# A minibinder against 2-hydroxy-3-oxopropionate reductase

The binder covered a surface of helices and adjoining loops on 2-hydroxy-3-oxopropionate reductase from Actinomycetes, where nonpolar side chains lay among polar and charged ones.

Target sequence: MATMRIAVLGTGAMGAGMAQSLLRDGFDVTVWNRTPERAEPLTDDGAVVALDPVAAVADADVVMAMLFDTESTVSVMETVLPHLGDGAVFVQCATVGVEGAAQTASLAATHGVAFLDCPVLGTKAPAEQGKLVMLASGDPALRDRVQPAFDAVGSKTLWVGEEPGAGSRLKLACNAWIASIAAATAQSMALAKGLGVDQRQVLEALDGSAANSAYLQMKGAAIIEDSYAPQFSVDGVRKDTGLIRTALADAGVSTDLIDGVRAVFDSASSAGHGGDDMAAVYFGF

Starting minibinder, 94 residues: RSLRDAFEQLSKEQLQEVLDFFEDKEENGEDMSKSEILYEFYEYFFFGDDDDDDSSLSSEETDELYVALVLFLMSDDDKTIEDIIDIVRDVINS

Modelled complex:
């Protein structure tokens, strides 16, 4: 097996899980996080923890960035892109939206760095287990250079398009569905409570219907149990619904539904649930 | 449908994978709520769908089993992960 050197920039729950999956598959992994305490536990898995992001990328064949938002990603990219070696590929995995995908691709092009836009489907557990779905876009000539890393962190890679940004556009469409059904589930639970109906019966009544879904059952169960340990935070959804609204408006698609969804997520955050799982949108009703 | 009925649609290889998952959560998941465990179940099996792995569940099998698990665990505050383990073991051995 070739000793591919991989840098992971950002070791929140997703980045840490990705690093663990890479290490399990025998790659040489260097990690960096702005808050070093989130990177240091990965030494137990065999990672090298870099003191700064330039050190992390200096010898990397592949750089995988899983940072919080577009601003953080651009800031780190401005710092590290001049220092990537010939043949390195920068893979942008965070959800940065249509404009952020264009901005990050343009920045990499300015520095002559090979670049892929590759957000993912899945959260902490799939990242740790190497079961993410990779939504890759960019130059097909880069595929062989990154596929071993993608196979370590994901169970499936979808090559969405040959221009960077197609993956990020697909991610937004998927997250529009996810945010909307979470809000709809929370509304049904809030209505049941307001009418004096046992919320468990909502889940039971919908079982076996075409309107049922695993996600409805999942978020409904969290609400019933009053359990909001975050898999995808209310504030994370607020960030993504903002990106989704902009994308809808620019595409000439009505924003009416997403505006209502955003409003209830905003209300839940204002009520103090910004750090809780997206099921806590329930508190926005 | 009942949880037992959902398990009875699975092969012994698939049931063993389900059993292994819940036994791990019984041993290592004491700080996790029922909904957190069910969330991890769904992500593990849904993203683990692999036609070449006889122990994997299809997306449809995962969706159906997940709904049965939610309804079982949420039907009564007294239902536990141990109850699920007991049912899987009984189905494997039947």
């Amino acid at each position: 097996m070739a000793t591919m050197r991989i840098a992971v920039l950002g070791t929140g729950a997703m980045g840490a899980g990705m690093a663990q999956s890479l290490l399990r598959d025998g790659f040489d992994v260097t990690v960096w996080n702005r808050t070093p305490e989130r990177a240091e536990p990965l030494t137990d898995d065999g990672a090298v923890v870099a003191l700064d992001p330039v050190a992390a990328v200096a010898d990397a064949d592949v750089v995988m960035a899983m940072l919080f938002d577009t601003e953080s990603t651009v800031s780190v990219m401005e710092t590290v892109l001049p220092h990537l070696g010939d043949g390195a590929v920068f893979v942008q995995c965070a959800t940065v939206g249509v404009e952020g995908a264009a901005q990050t691709a343009s920045l990499a092009a300015t520095h002559g760095v090979a670049f892929l836009d590759c957000p993912v489907l899945g959260t902490k557990a799939p990242a740790e287990q190497g079961k993410l779905v990779m939504l890759a876009s960019g130059d097909p000539a880069l595929r062989d250079r990154v596929q071993p890393a993608f196979d370590a962190v994901g169970s499936k890679t979808l090559w969405v398009g040959e221009e960077p940004g197609a993956g990020s556009r697909l991610k937004l469409a998927c997250n529009a569905w996810i945010a909307s059904i979470a809000a709809a589930t929370a509304q049904s639970m809030a209505l049941a409570k307001g009418l004096g109906v046992d919320q468990r019966q909502v889940l039971e009544a919908l079982d076996g219907s075409a309107a049922n879904s695993a996600y409805l059952q999942m978020k409904g169960a969290a609400i019933i149990e009053d359990s909001y340990a975050p898999q995808f935070s209310v504030d994370g959804v607020r960030k993504d619904t903002g990106l989704i609204r902009t994308a809808l408006a620019d595409a000439g698609v009505s924003t009416d539904l997403i505006d209502g969804v955003r409003a209830v997520f905003d209300s839940a955050s204002s009520a103090g649930h910004g750090g809780d799982d997206m099921a806590a949108v329930y508190f926005g009703f | 449908r009942s949880l037992r009925d959902a398990f009875e649609q699975l092969s012994k290889e698939q049931l063993q994978e389900v059993l292994d998952f819940f036994e791990d959560k019984e041993e290592n998941g004491e700080d996790m709520s029922k909904s957190e465990i069910l969330y991890e179940f769904y992500e593990y099996f849904f993203f683990g769908d692999d036609d070449d792995d006889d122990s994997s569940l299809s997306s449809e099998e995962t969706d159906e089993l997940y709904v049965a698990l939610v309804l079982f665990l949420m039907s009564d505050d007294d239902k536990t992960i141990e109850d699920i383990i007991d049912i899987v073991r009984d189905v494997i051995n039947s």

Most of the site lay between target residues Arg200 and Gln231, with a smaller patch from Gly122 to Lys131. All structures and outcomes described here were predicted by computation, and none was tested experimentally. Each mutant was made from the template, meaning the best design so far, and compared with it.

## The target helix from Ala214 to Glu225 and its surroundings

Y66I made the modelled interaction much stronger, and this mutant became the template. The starting design could not be placed reliably on the target, so there were no Tyr66 contacts to compare. Ile66, on binder helix 4, rested against the target's Ala214 and Met218. A compact aliphatic side chain may have suited this nonpolar patch better than a large ring with a polar tip.

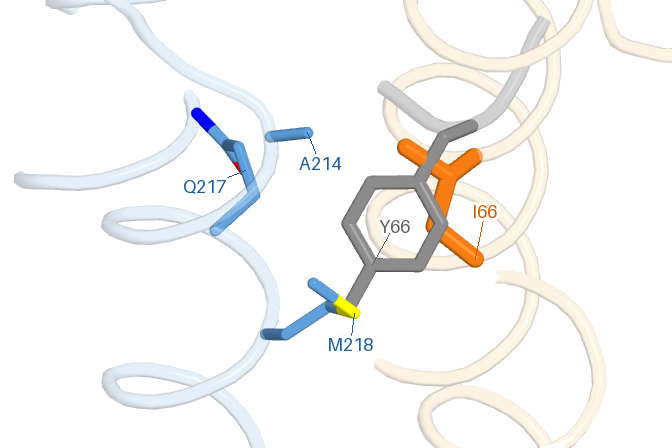
Y66I beside target Ala214, Gln217 and Met218, with the old side chain in gray, the new one in orange and target residues in blue. The close-ups each come from a single predicted structure, whose polar contacts are dashed; only those that persist from model to model count as bonds in the text.

S35Y/M74E was a poorer predicted binder and was dropped. Ser35, on binder helix 3, had hydrogen-bonded to target Glu225 through both side chain and backbone. Tyr35 only leaned on target Ala221 and Glu225, and binder Lys34 also lost its backbone bond to Glu225. Replacing binder Met74 with glutamate added a salt bridge to target Arg200 but brought negative charge close to Glu225. Either the lost bonds or the repulsion could have been responsible.

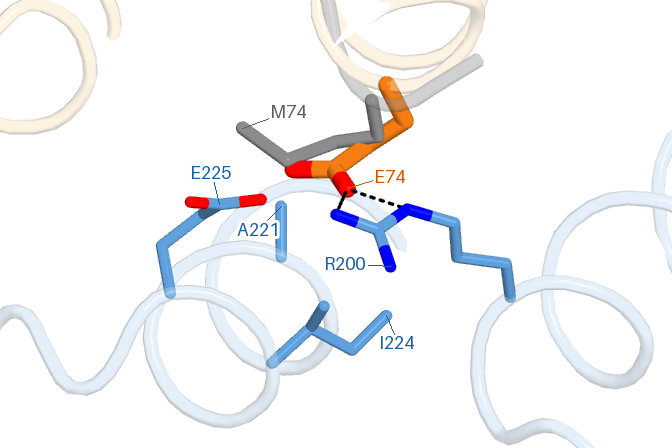
M74E with target Arg200, Ala221, Ile224 and Glu225.

With Y44H/V70W, the modelled interaction became much weaker. In the template, Tyr44 had touched target Gln129 and Val70 had touched target Gln217, whereas the mutant had no dependable placement. Tryptophan may have been too bulky to fit against the target helix, although its effect could not be separated from that of the histidine. Neither mutation was kept.

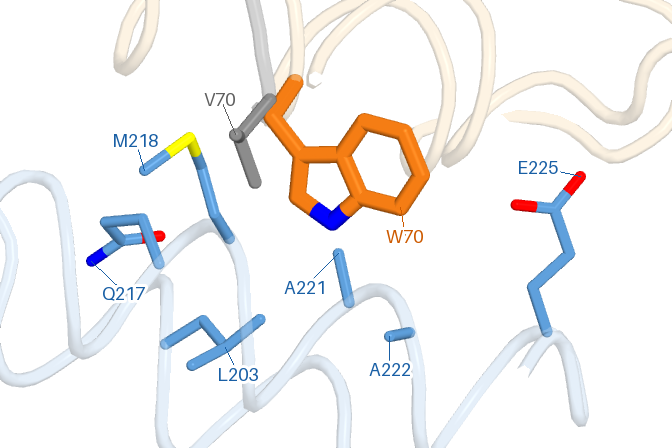
V70W with target Leu203, Gln217, Met218, Ala221, Ala222 and Glu225.

V67S gave a better predicted binder and joined Y66I in the template. Binder Val67 had lain against target Asp207 and Gln217, both polar. Ser67 kept the Gln217 contact and hydrogen-bonded to target Asn212, while binder Val70 gained contact with target Ala221. A small hydroxyl side chain probably matched these polar surroundings better than valine's methyl groups.

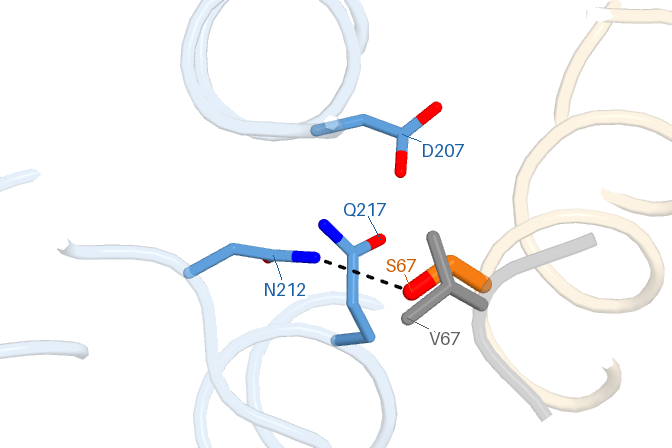
V67S among target Asp207, Asn212 and Gln217.

## Binder helix 3 and the patch around target Pro126

Y39E/F47Y left predicted binding about the same, so the template stood. Binder Tyr39 had hydrogen-bonded to target Thr123 and touched Met218 and Gln231. Of these, Glu39 kept only Met218, and it formed a salt bridge with target Lys219 while sitting near the like-charged Asp277. Binder Tyr47 retained the phenylalanine's contacts with target Pro126 and Lys131, adding Val133 and a backbone hydrogen bond to Ser155. Gains and losses may have cancelled.

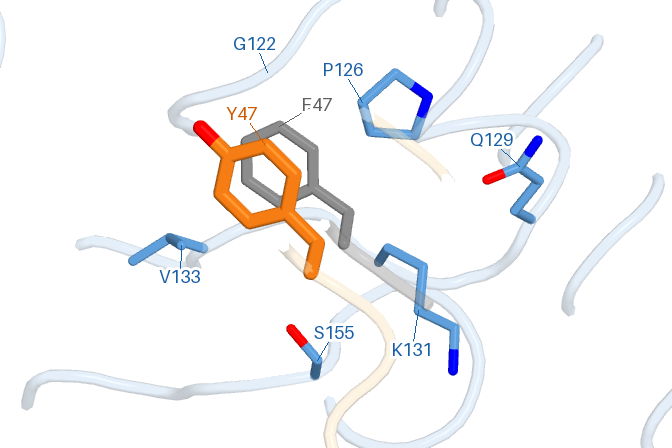
F47Y with target Gly122, Pro126, Gln129, Lys131, Val133 and Ser155.

The double charge reversal E36K/E43K weakened the modelled interaction greatly and was discarded. Binder Glu36 had touched target Ala229, while binder Glu43 had hydrogen-bonded to target Thr123 and rested on Pro126. With both lysines present, no reliable complex emerged. Lysine's side chain cannot accept a hydrogen bond as glutamate's does, which could have mattered at position 43, but neither reversal was tried alone.

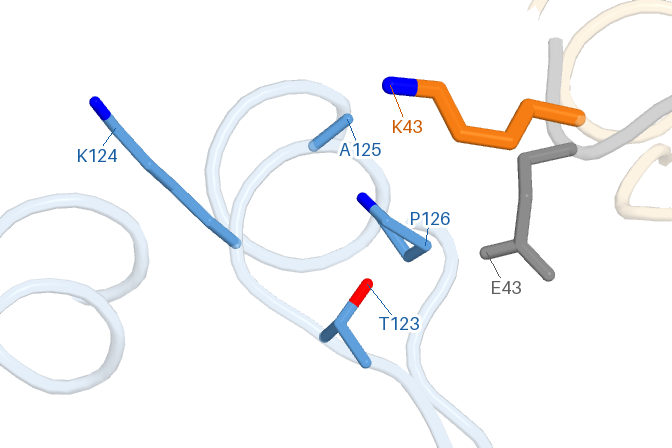
E43K near target Thr123, Lys124, Ala125 and Pro126.

F47Y/L73A strengthened the modelled interaction, and both mutations entered the template. Binder Phe47 had touched target Pro126 and Lys131, whereas Tyr47 here touched only Pro126. Binder position 73 made no consistent target contact as leucine or alanine, though its neighbour Met74 now reached target Glu225. These contacts did not clearly explain the gain, and neither mutation could be credited separately.

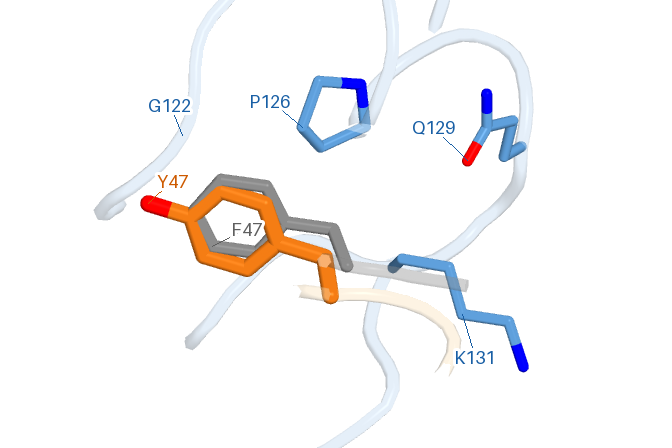
F47Y beside target Gly122, Pro126, Gln129 and Lys131.

## The surface between target Met218 and Gln231

Y39F made no appreciable difference to predicted binding and was not adopted. In the current template, Tyr39 lay against target Met218 and Gln231 without its earlier hydrogen bond to Thr123. Phe39 made the same contacts, suggesting that the hydroxyl contributed little.

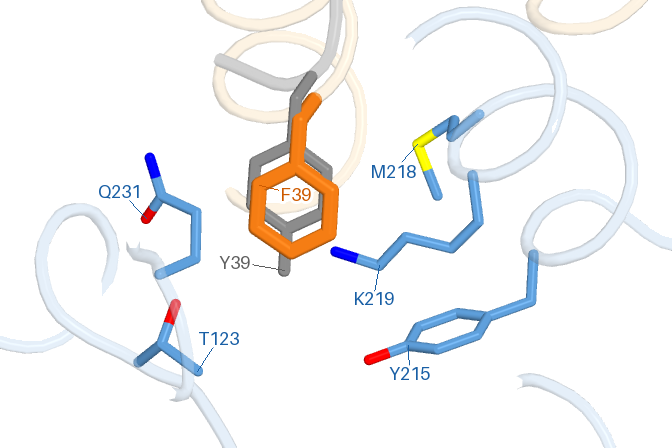
Y39F with target Thr123, Tyr215, Met218, Lys219 and Gln231.

Y39E/D50L was about as good a predicted binder as the template, which was retained. Binder Glu39 stayed on target Met218 and exchanged the tyrosine's Gln231 contact for a salt bridge to Lys219. In a binder loop, Asp50 had no lasting target contact and Leu50 only grazed target Ser155, probably too lightly for its hydrophobic side chain to help.

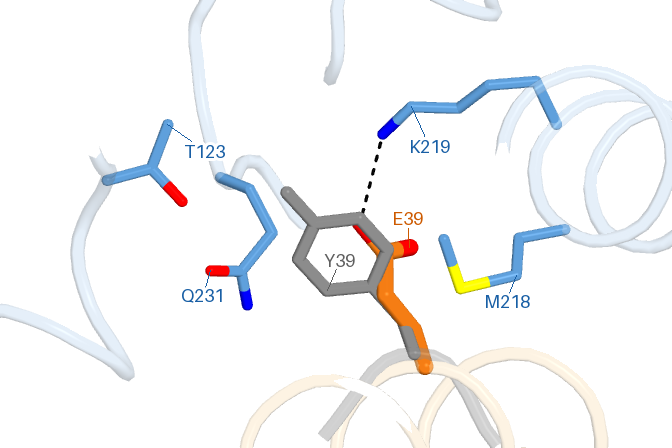
Y39E with target Thr123, Met218, Lys219 and Gln231.

After Y39E/D77P, the modelled interaction was essentially unchanged, and the pair was set aside. Binder Glu39 again touched target Met218 and paired with Lys219, with the target's acidic Asp277 nearby. Binder Asp77 had formed a salt bridge with target Arg200, which Pro77 merely brushed. That bridge may have been dispensable, as exposed ion pairs often are, or its loss may have been offset.

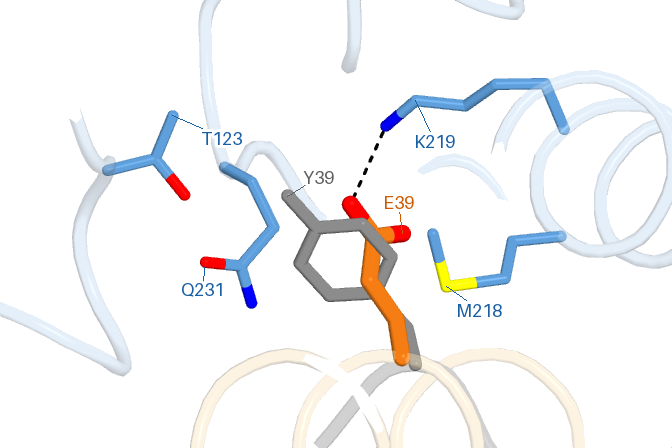
Y39E near target Thr123, Met218, Lys219 and Gln231.

Predicted binding held level with E36Q, which was not carried forward. Binder Glu36 and Gln36 both rested against target Ala229. The two side chains are similar in shape, so this contact apparently did not need a negative charge.

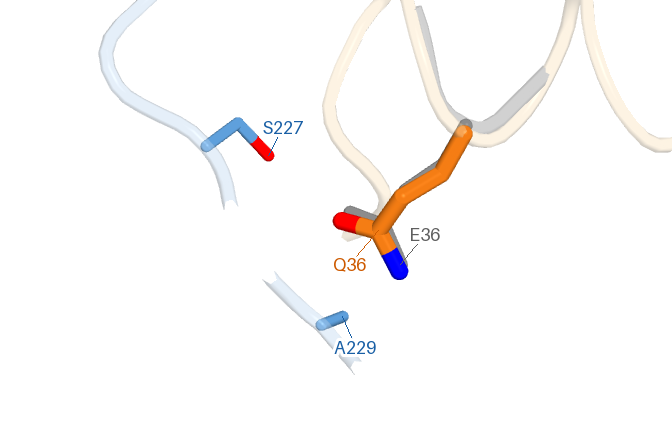
E36Q beside target Ser227 and Ala229.

## Binder helices 3 and 4 along target Ala214 to Ser227

Y44R/I66M produced a poorer predicted binder, leaving the template as it was. Binder Arg44 touched target Gln129 as tyrosine had, and binder Met66 kept the isoleucine's contacts with target Ala214 and Met218. Binder Ser67 even gained a hydrogen bond to target Asp207, so the contacts did not account for the decline. Both new side chains were more flexible and may have fitted less snugly.

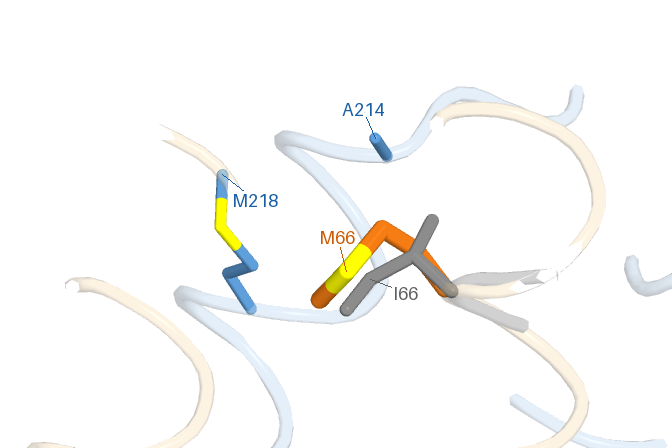
I66M against target Ala214 and Met218.

S35D/S75N made the modelled interaction far weaker and was rejected. Binder Asp35 stayed on target Ala222 and hydrogen-bonded to Ser227, but lost the serine's contact with Ala221 and its bonds to Glu225. Binder Ser33 and Lys34 lost their bonds to Glu225 too. Binder position 75 only skimmed target Arg200 with either side chain. The likelier cause was therefore the aspartate, which put an acid where a hydrogen-bond donor had faced the target's glutamate.

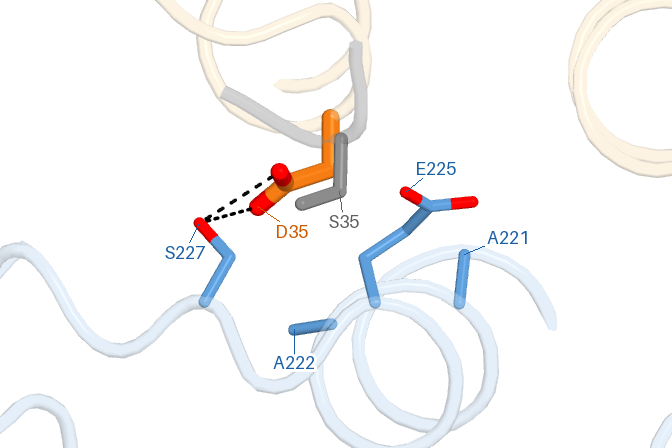
S35D with target Ala221, Ala222, Glu225 and Ser227.

S33H/Y42M yielded a much poorer predicted binder and was not kept. Ser33, in the binder loop before helix 3, had hydrogen-bonded to target Glu225 and Ser227, whereas His33 touched both without bonding. Binder Met42 preserved the tyrosine's contacts with target Ala214 and Met218 and added Tyr215. Binder Leu38, Tyr44 and Tyr47 also gained contacts, with target Met218, Lys131 and Val133 respectively. The extra packing apparently could not make up for losing the serine's bonds, the aromatic ring at 42, or both.

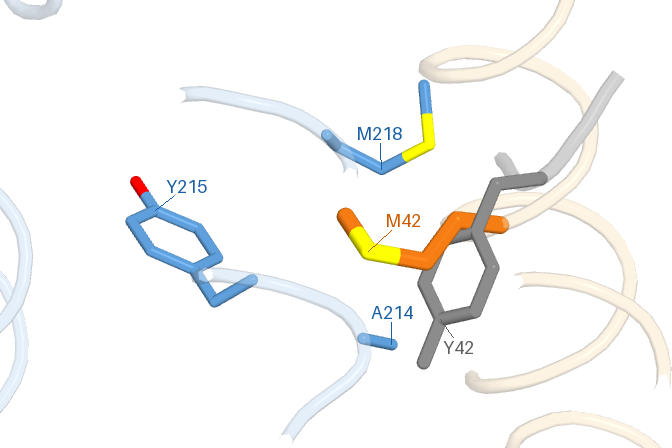
Y42M against target Ala214, Tyr215 and Met218.

On its own, Y39E left the modelled interaction about as strong as before, and the template did not change. Binder Glu39 kept the tyrosine's contacts with target Met218 and Gln231 and added a salt bridge to Lys219. The cost of drawing charged groups away from water may have balanced their attraction.

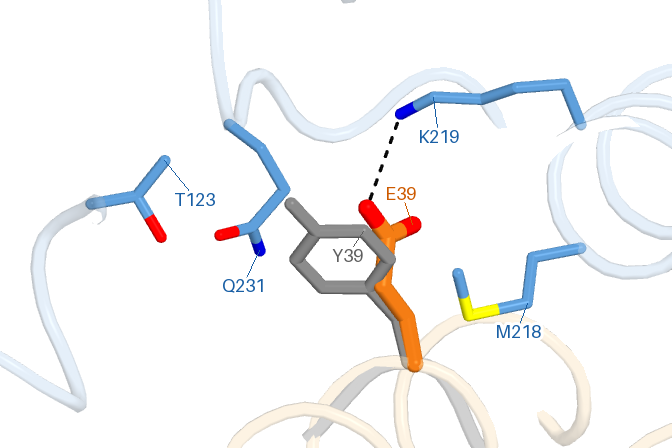
Y39E among target Thr123, Met218, Lys219 and Gln231.

## The whole interface

The best design carried F47Y/Y66I/V67S/L73A. It was a far better predicted binder than the starting design, with a confidently modelled interface built mainly from helices 3 and 4.

Final sequence: RSLRDAFEQLSKEQLQEVLDFFEDKEENGEDMSKSEILYEFYEYFFYGDDDDDDSSLSSEETDELISALVLFAMSDDDKTIEDIIDIVRDVINS

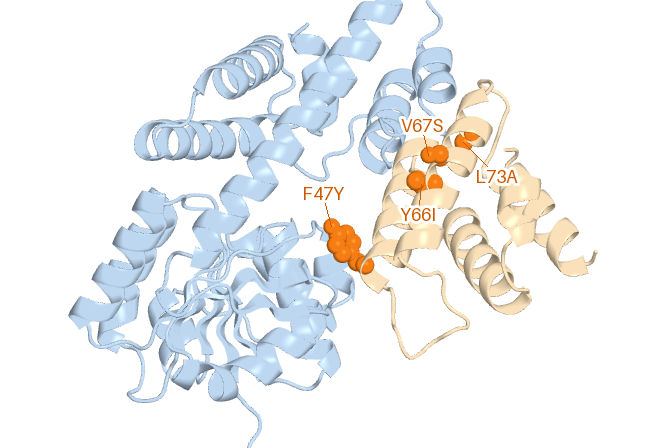
The final complex, with the target in pale blue, the binder in pale orange and the side chains of F47Y/Y66I/V67S/L73A as orange spheres.

The predictions favored nonpolar cover for target Ala214 and Met218, supplied by binder Ile66 alongside Tyr42, and a small polar residue at binder position 67 to bond with target Asn212. Ile66 and Ser67 had the clearest support, since each was introduced alone, whereas Tyr47 and Ala73 helped as a pair. Binder Val70, Leu71 and Met74 completed the packing along helix 4.

The predictions also favored small hydrogen-bond donors facing target Glu225, namely binder Ser33 and Ser35 together with the Lys34 backbone, and keeping binder Glu43 opposite target Thr123. Every mutant seen to lose the Glu225 bonds was a poorer predicted binder. Binder position 39 accepted tyrosine, phenylalanine or glutamate, and position 36 glutamate or glutamine.

Tyrosine at binder position 66 was disfavored. The other changes to avoid were inferred only from double mutants: bulky residues at 33 or 35, an acid near target Glu225, lysines at 36 and 43, and Trp70 or Met66 combined with replacement of Tyr44.